The target is the YicC-like N-terminal domain-containing protein.

Target sequence: MAQSTRDQSGTLEVEGETYVWELRRQPRPVAGGGWEGVAVSLRHQDFKREAIVQFPPPLRPNGRPDVEKQKVDLDAVRNAVTAAIEAGWDPASRGKAVVFDVDAEGR

Starting nanobody (numbered sequentially along the chain): QVQLVESGGGLVQAGGSLRLSCAASGIDDPIDVMAWYRQDPGKQRALVARIGYFGSTYYDDSVKGRFTISRDNAKNTVHLQMNSLKPEDTAVYYCNAELWDGETQYWGQGTQVTVSS

Structure prediction before any mutation:
Amino acid sequence: MAQSTRDQSGTLEVEGETYVWELRRQPRPVAGGGWEGVAVSLRHQDFKREAIVQFPPPLRPNGRPDVEKQKVDLDAVRNAVTAAIEAGWDPASRGKAVVFDVDAEGR
Amino acid sequence: QVQLVESGGGLVQAGGSLRLSCAASGIDDPIDVMAWYRQDPGKQRALVARIGYFGSTYYDDSVKGRFTISRDNAKNTVHLQMNSLKPEDTAVYYCNAELWDGETQYWGQGTQVTVSS
Repeated sequence: MAQSTRDQSGTLEVEGETYVWELRRQPRPVAGGGWEGVAVSLRHQDFKREAIVQFPPPLRPNGRPDVEKQKVDLDAVRNAVTAAIEAGWDPASRGKAVVFDVDAEGR
Repeated sequence: QVQLVESGGGLVQAGGSLRLSCAASGIDDPIDVMAWYRQDPGKQRALVARIGYFGSTYYDDSVKGRFTISRDNAKNTVHLQMNSLKPEDTAVYYCNAELWDGETQYWGQGTQVTVSS
């Protein structure tokens, strides 16, 4: 069961901390073939350093990308916060955004 | 101000090698895709090679096995190692950077590659 939304941004709570998410990129075709999925930026509400998380493209039952659905899976975004921190994103640090690749569930 | 600066072009004999480099500055975010395009007189720019942030690559069929694209994410640089060059590789080569918003692209000024027979 997915917690999906058409919103372009919002907040999430993960282990008592509040994070802001923003949609950066819709699923799209890429040059040379294939597809890329949603990209979302994350930050802790009190800090500015972002993590950018790339999800795989959404698939239809036949295995082709479902380009007509541009919804954000909020459960996967919550998982992505934890995954980014475990991979070395420090929300309170300074610096350029850090980029992570996750699976469809945000892990 | 965003600036992409290519280098490494020039004149080379067929069978030779060149290494193109491109440095992006003025971009605060990590760059999603970096790529090399070429332009022949009277034609639109054509993709030669691209590389994603995590190292996935694409090459045009005409350059597979001869060209290698690479990038350094910390420096926002992309390189194109061009081996076994042929006269038909002669073109202006352009560096391209695409941001994570899926809309914003930047282009360099181009560098001439000329391969003599």

All structures and effects on binding here are computed, not measured.

The first variant makes two CDR1 edits in the binder, D29E and V33I. D29 sits near the like-charged target E50, and V33 grazes target R28. The variant looks like a far better binder than the starting design in the prediction. E29 forms a salt bridge with target R24, and I33 brushes target V30 and E36. Binder R50 trades its salt bridge with target E36 for hydrogen bonds to the backbone of target A31 and G33, while binder W100 leaves target A39. Better charge pairing probably helps, though neither edit is tested alone. Both enter the working design.

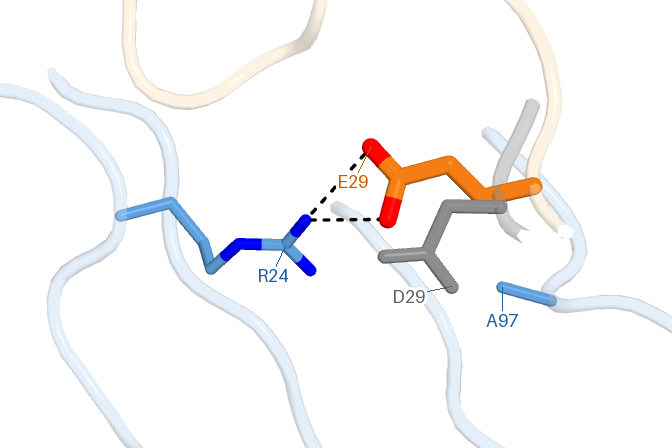
D29E with target R24 and A97; close-ups show the old side chain gray, the new one orange and target residues blue. Throughout, dashed lines are the polar contacts of just the one model drawn; only those that persist from model to model count as bonds in the text.

F54M changes a CDR2 residue that rests against target V99, F100 and D101. This variant should bind far less tightly than the working design, as modelled. M54 keeps target V99 and D101 but misses F100, suggesting that a flexible chain covers this strand less well than a flat ring.

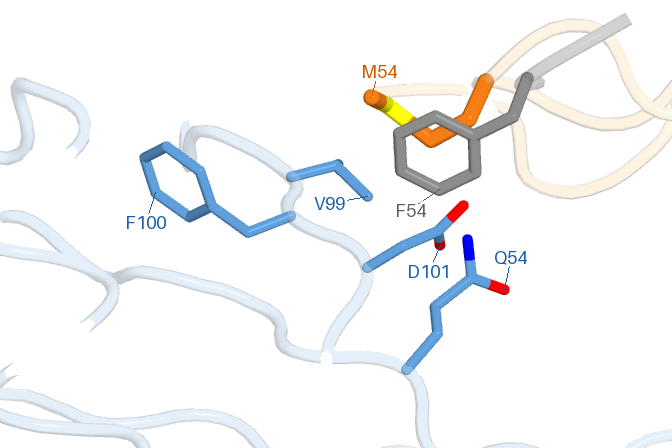
F54M with target Q54, V99, F100 and D101.

G52M adds a side chain at a CDR2 position with no stable target contact. With this edit, predicted binding improves. M52 lies against target V30 and E36, probably filling space that glycine leaves empty. The edit joins the working design.

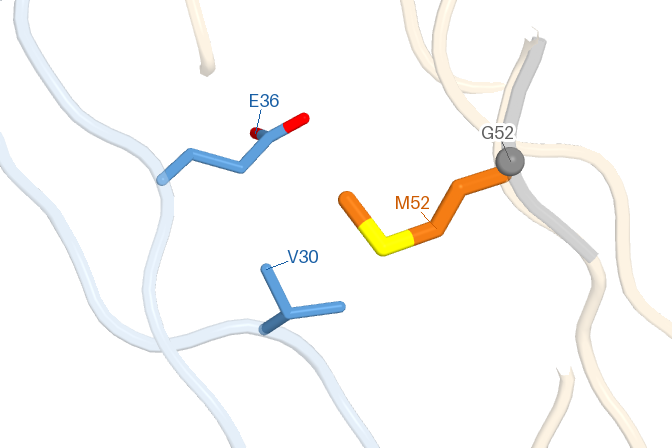
G52M with target V30 and E36.

Y58F removes the hydroxyl from a CDR2 ring that sits on target G32. The binder is predicted to bind about as before. F58 makes the same contact, so the hydroxyl seems dispensable. The working design keeps Y58.

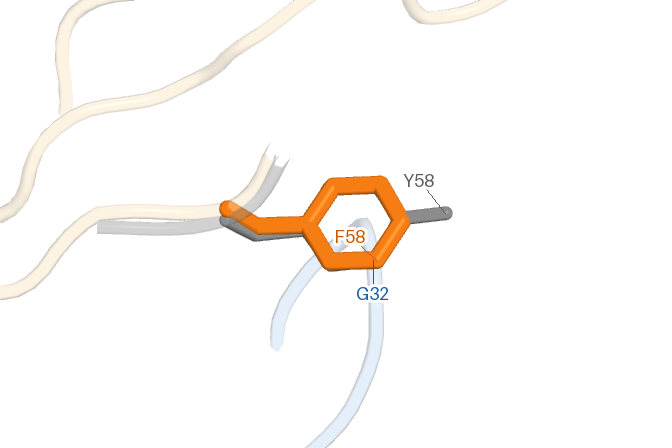
Y58F with target G32.

P30R and D101L come together. In CDR1, P30 packs against target A97 and V99, while D101 in CDR3 lightly touches target R24 and R25. The pair's computed effect is to reduce binding sharply. The variant has no reliable placement on the target, so its contacts cannot be read. Burying a charge at a nonpolar patch or losing an acid near arginines could each contribute.

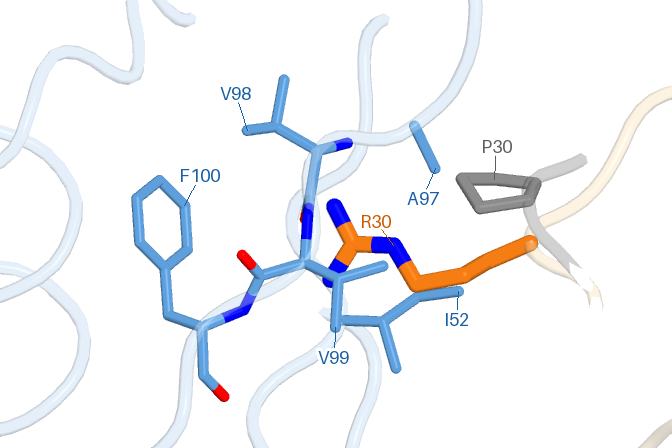
P30R laid onto the earlier design's pose, with target I52, A97, V98, V99 and F100.

I27E alters a CDR1 residue whose backbone hydrogen-bonds to target K96. The variant looks like neither a better nor a worse binder in the prediction. E27 has no lasting target contact, which suggests that the bond matters little. The edit is not kept.

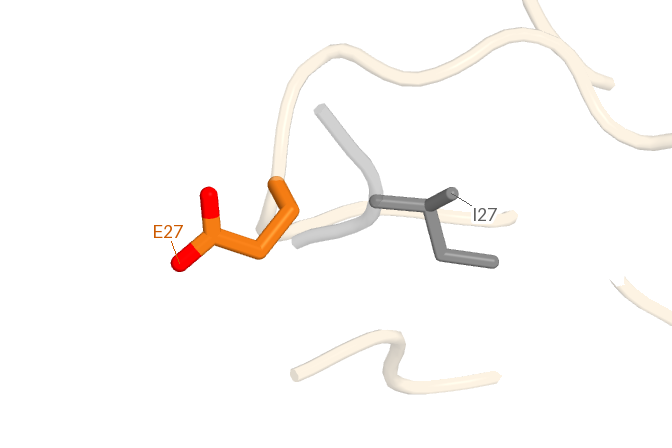
I27E, with no target residue close enough to be drawn.

P30V and Y58I replace the proline on target A97 and V99 and the ring on target G32. The variant is expected to bind far less tightly than the working design. Its position on the target is uncertain. Both new residues are hydrophobic, so shape may be the issue, but the edits cannot be separated.

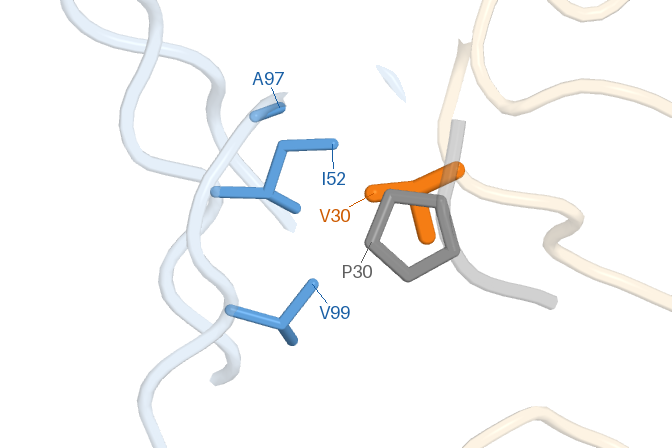
P30V with target I52, A97 and V99.

R50Q shortens a CDR2 residue that contacts target V30 and hydrogen-bonds to the backbone of target A31 and G33. Here, predicted binding suffers. Q50 only skims target V30 and A31, apparently lacking arginine's reach and array of hydrogen-bond donors. Binder Y58 picks up target A31, but binder L47 loses it and binder I33 leaves target V30.

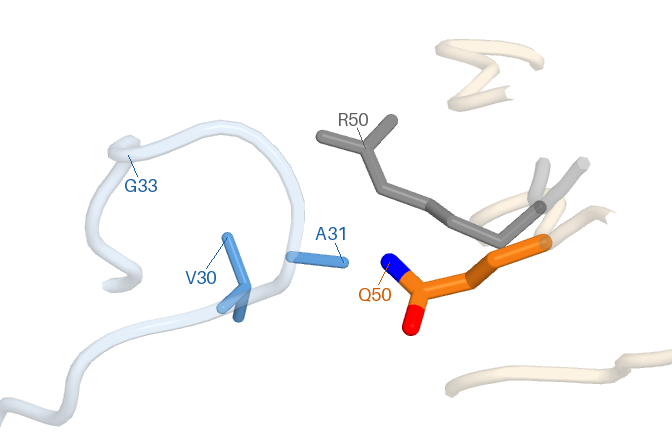
R50Q with target V30, A31 and G33.

P30W and D101R put a large ring at target A97 and V99 and reverse the charge beside target R24 and R25. The binder is now predicted to bind far less readily. No dependable binding geometry emerges. Crowding by tryptophan and repulsion between arginines are both plausible causes.

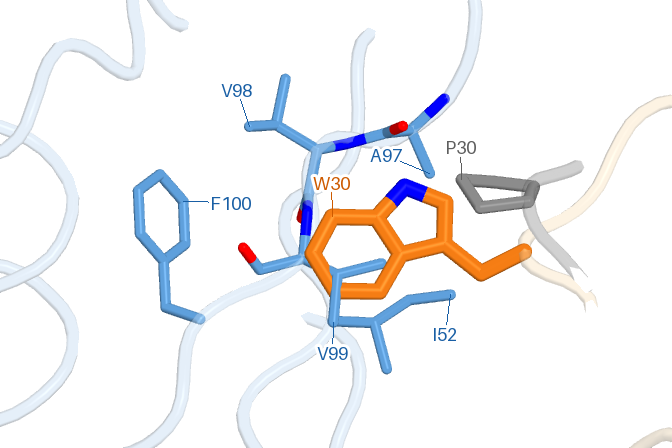
P30W laid onto the earlier design's pose, with target I52, A97, V98, V99 and F100.

P30I changes only the proline on target A97 and V99. Its modelled effect is a large drop in binding. I30 retains just target V99, binder E29 loses its salt bridge to target R24, and binder R50 comes off target V30. Hydrophobicity alone seems insufficient: proline's compact ring may both fit the site and hold CDR1 in shape.

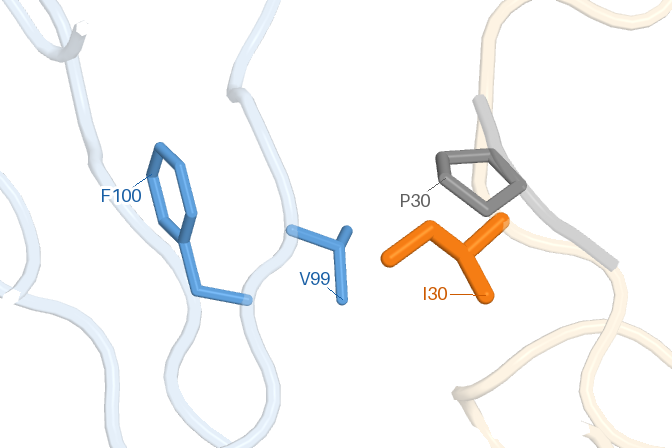
P30I with target V99 and F100, the old binder laid onto the new pose.

I33G strips away a CDR1 side chain that, in the working design, leans on target V30. The variant looks like a far worse binder in the prediction. G33 makes no consistent contact, the binder shifts, and its R50 loses target V30, A31 and G33. Bulk at binder position 33 probably supports the neighbouring contacts.

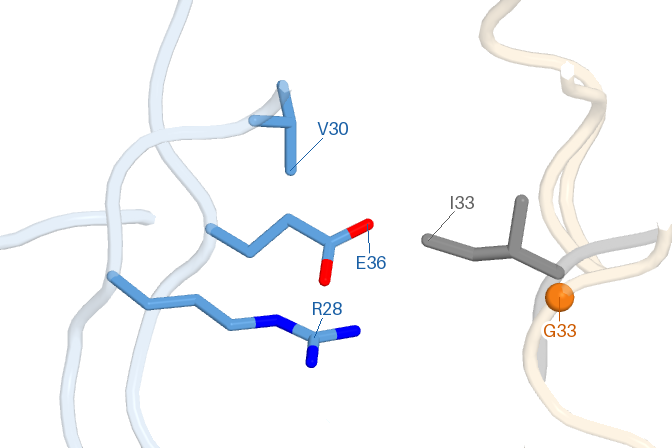
I33G with target R28, V30 and E36.

W100Y swaps the CDR3 ring that covers target I52, Q54 and V99. By the prediction, this variant should bind about as well as the working design. Y100 covers the same residues, and binder P30 now reaches target I52. A smaller ring appears sufficient, but the edit is not carried forward.

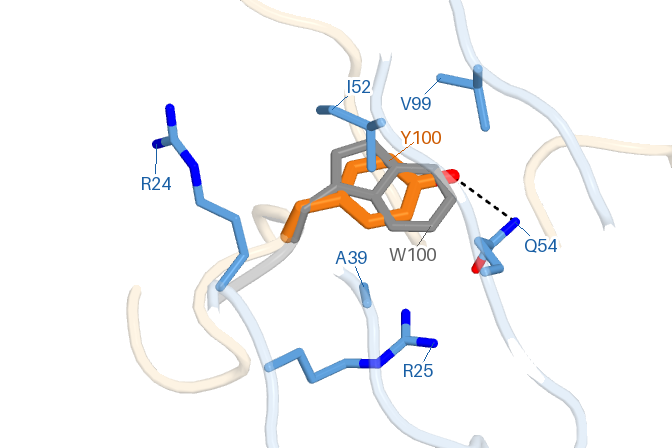
W100Y with target R24, R25, A39, I52, Q54 and V99.

Y58D and G102R change the ring on target G32 and a CDR3 glycine that grazes target R25 and R28. With this pair, predicted binding suffers badly. The complex does not settle into a trustworthy arrangement. Losing the ring, adding positive charge near arginines, or both could be responsible.

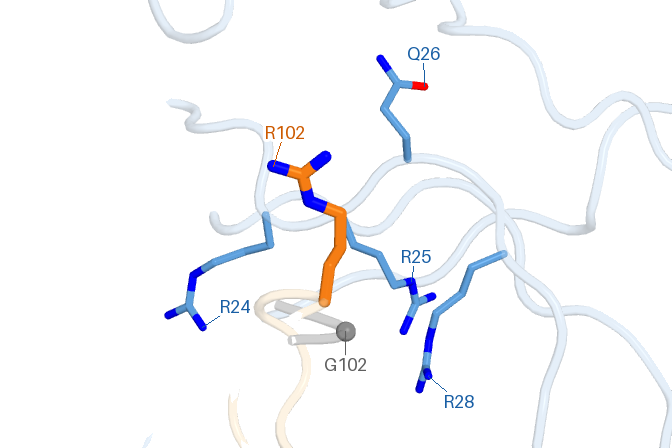
G102R laid onto the earlier design's pose, with target R24, R25, Q26 and R28.

D101Q neutralizes the acid at the edge of target R24 and R25. The binder is now expected to bind less readily. Q101 brushes only target R24, and binder I33 leaves target V30. Binder W100 gains target R25, and the backbone of binder G102 hydrogen-bonds to target R24 and R28. The decline despite these gains suggests that negative charge helps here even without a salt bridge.

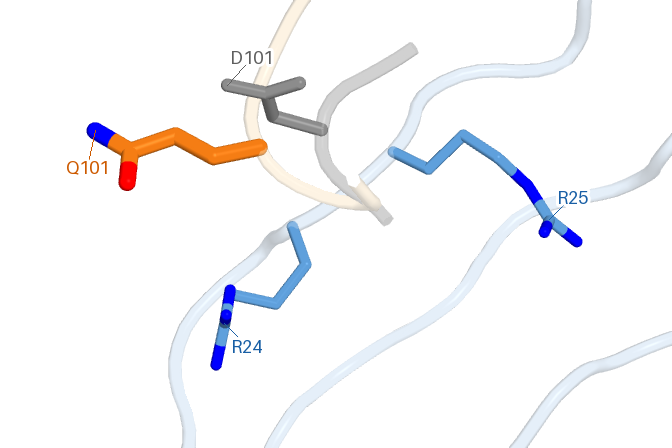
D101Q with target R24 and R25.

P30E and Y58S put polar residues in place of the proline on target A97 and V99 and the ring on target G32. The computed effect is a steep loss of binding, and the binder's placement is unresolved. The result fits the sensitivity seen with P30I, leaving the share of Y58S unknown.

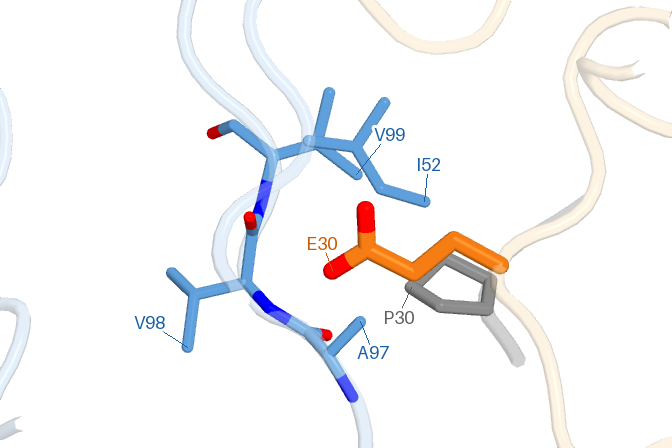
P30E laid onto the earlier design's pose, with target I52, A97, V98 and V99.

D32Y replaces a CDR1 acid that forms salt bridges with target R25 and R28 while sitting near the like-charged target E36. The variant looks like a far worse binder in the prediction. Y32 lies against target R25 and E36 and hydrogen-bonds to target E36 and Q54, which apparently cannot replace the salt bridges. Binder I33 and R50 also lose target V30, and R50 loses its bond to target G33.

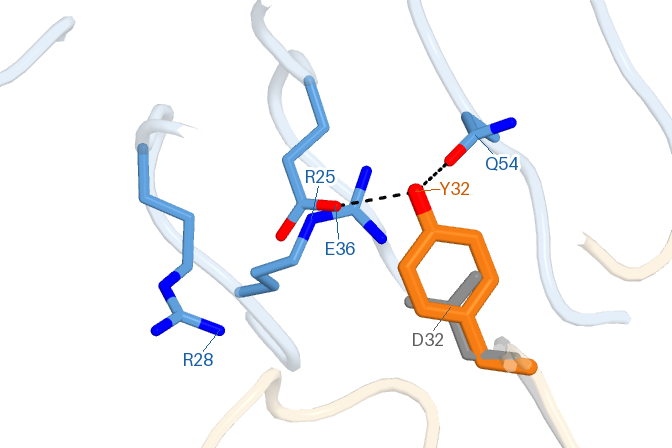
D32Y with target R25, R28, E36 and Q54.

F54L puts a branched aliphatic residue in place of the ring on target V99, F100 and D101. It is expected to bind far less tightly than the working design. Like methionine, L54 holds target V99 and D101 but misses F100, again pointing to a need for the ring's breadth.

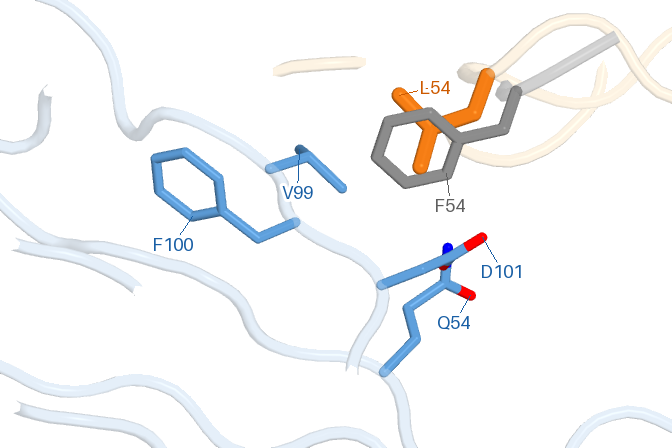
F54L with target Q54, V99, F100 and D101.

W100F shrinks the ring on target I52, Q54 and V99. With this edit, predicted binding improves. F100 keeps those contacts and binder P30 gains target I52, while binder I33 loses target V30. Tyrosine gives P30 the same contact without a benefit, so contacts alone do not explain the gain; a ring with no polar group may suit the patch better. The edit joins the working design.

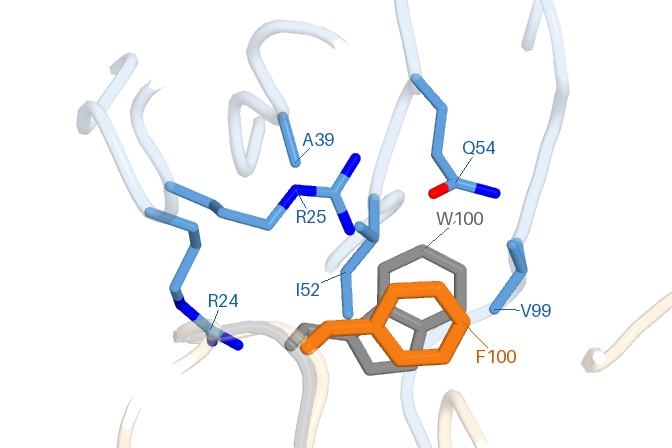
W100F with target R24, R25, A39, I52, Q54 and V99.

D32Y returns, now alongside binder F100, where D32 still pairs with target R25 and R28 and sits near target E36. The binder is predicted to bind less readily than the working design. Y32 contacts target R25 and hydrogen-bonds to target E36, while binder R50 again loses target V30 and G33. The penalty is smaller this time, but the missing salt bridges remain the likely cause.

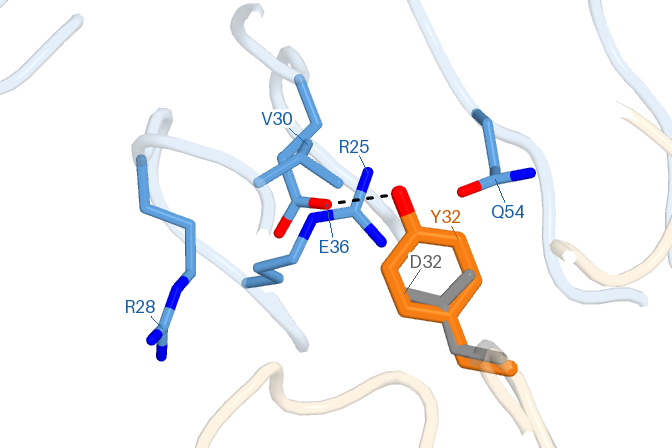
D32Y with target R25, R28, V30, E36 and Q54.

The best design overall carries D29E, V33I, G52M and W100F. It is predicted to bind far better than the starting design, with a confidently modelled interface.

Final sequence: QVQLVESGGGLVQAGGSLRLSCAASGIDEPIDIMAWYRQDPGKQRALVARIMYFGSTYYDDSVKGRFTISRDNAKNTVHLQMNSLKPEDTAVYYCNAELFDGETQYWGQGTQVTVSS

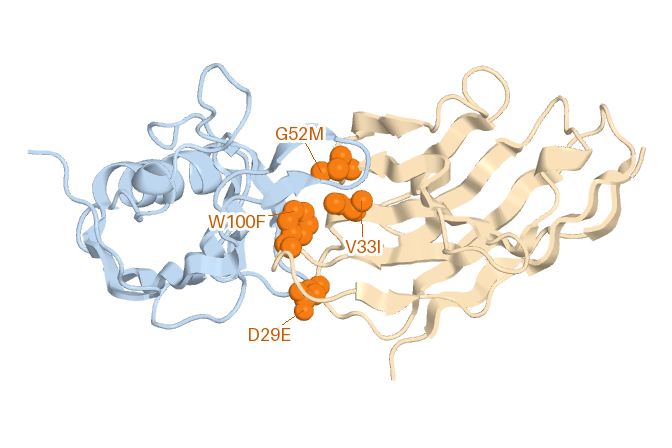
The final complex, with the target pale blue, the binder pale orange and side chains that differ from the start as orange spheres.

The predictions favor a binder that meets target R24, R25 and R28 with acids. Binder D32 and D101 both fare better than their neutral replacements, while E29 and E98 supply further salt bridges whose separate contributions are untested.

Around target I52 and V99, they favor closely fitted nonpolar rings: proline at binder position 30 and phenylalanine at 54 and 100, with binder Y53 also touching target V99. At target V30 to E36, they favor binder R50 for backbone hydrogen bonds, methionine at 52 to fill space, and a side chain such as isoleucine at 33. Tyrosine and phenylalanine serve about equally at binder position 58, and position 27 tolerates glutamate.

The edits to avoid, on these predictions, are replacing binder P30, making F54 aliphatic, shortening R50, cutting I33 to glycine, and removing negative charge beside the target's arginines.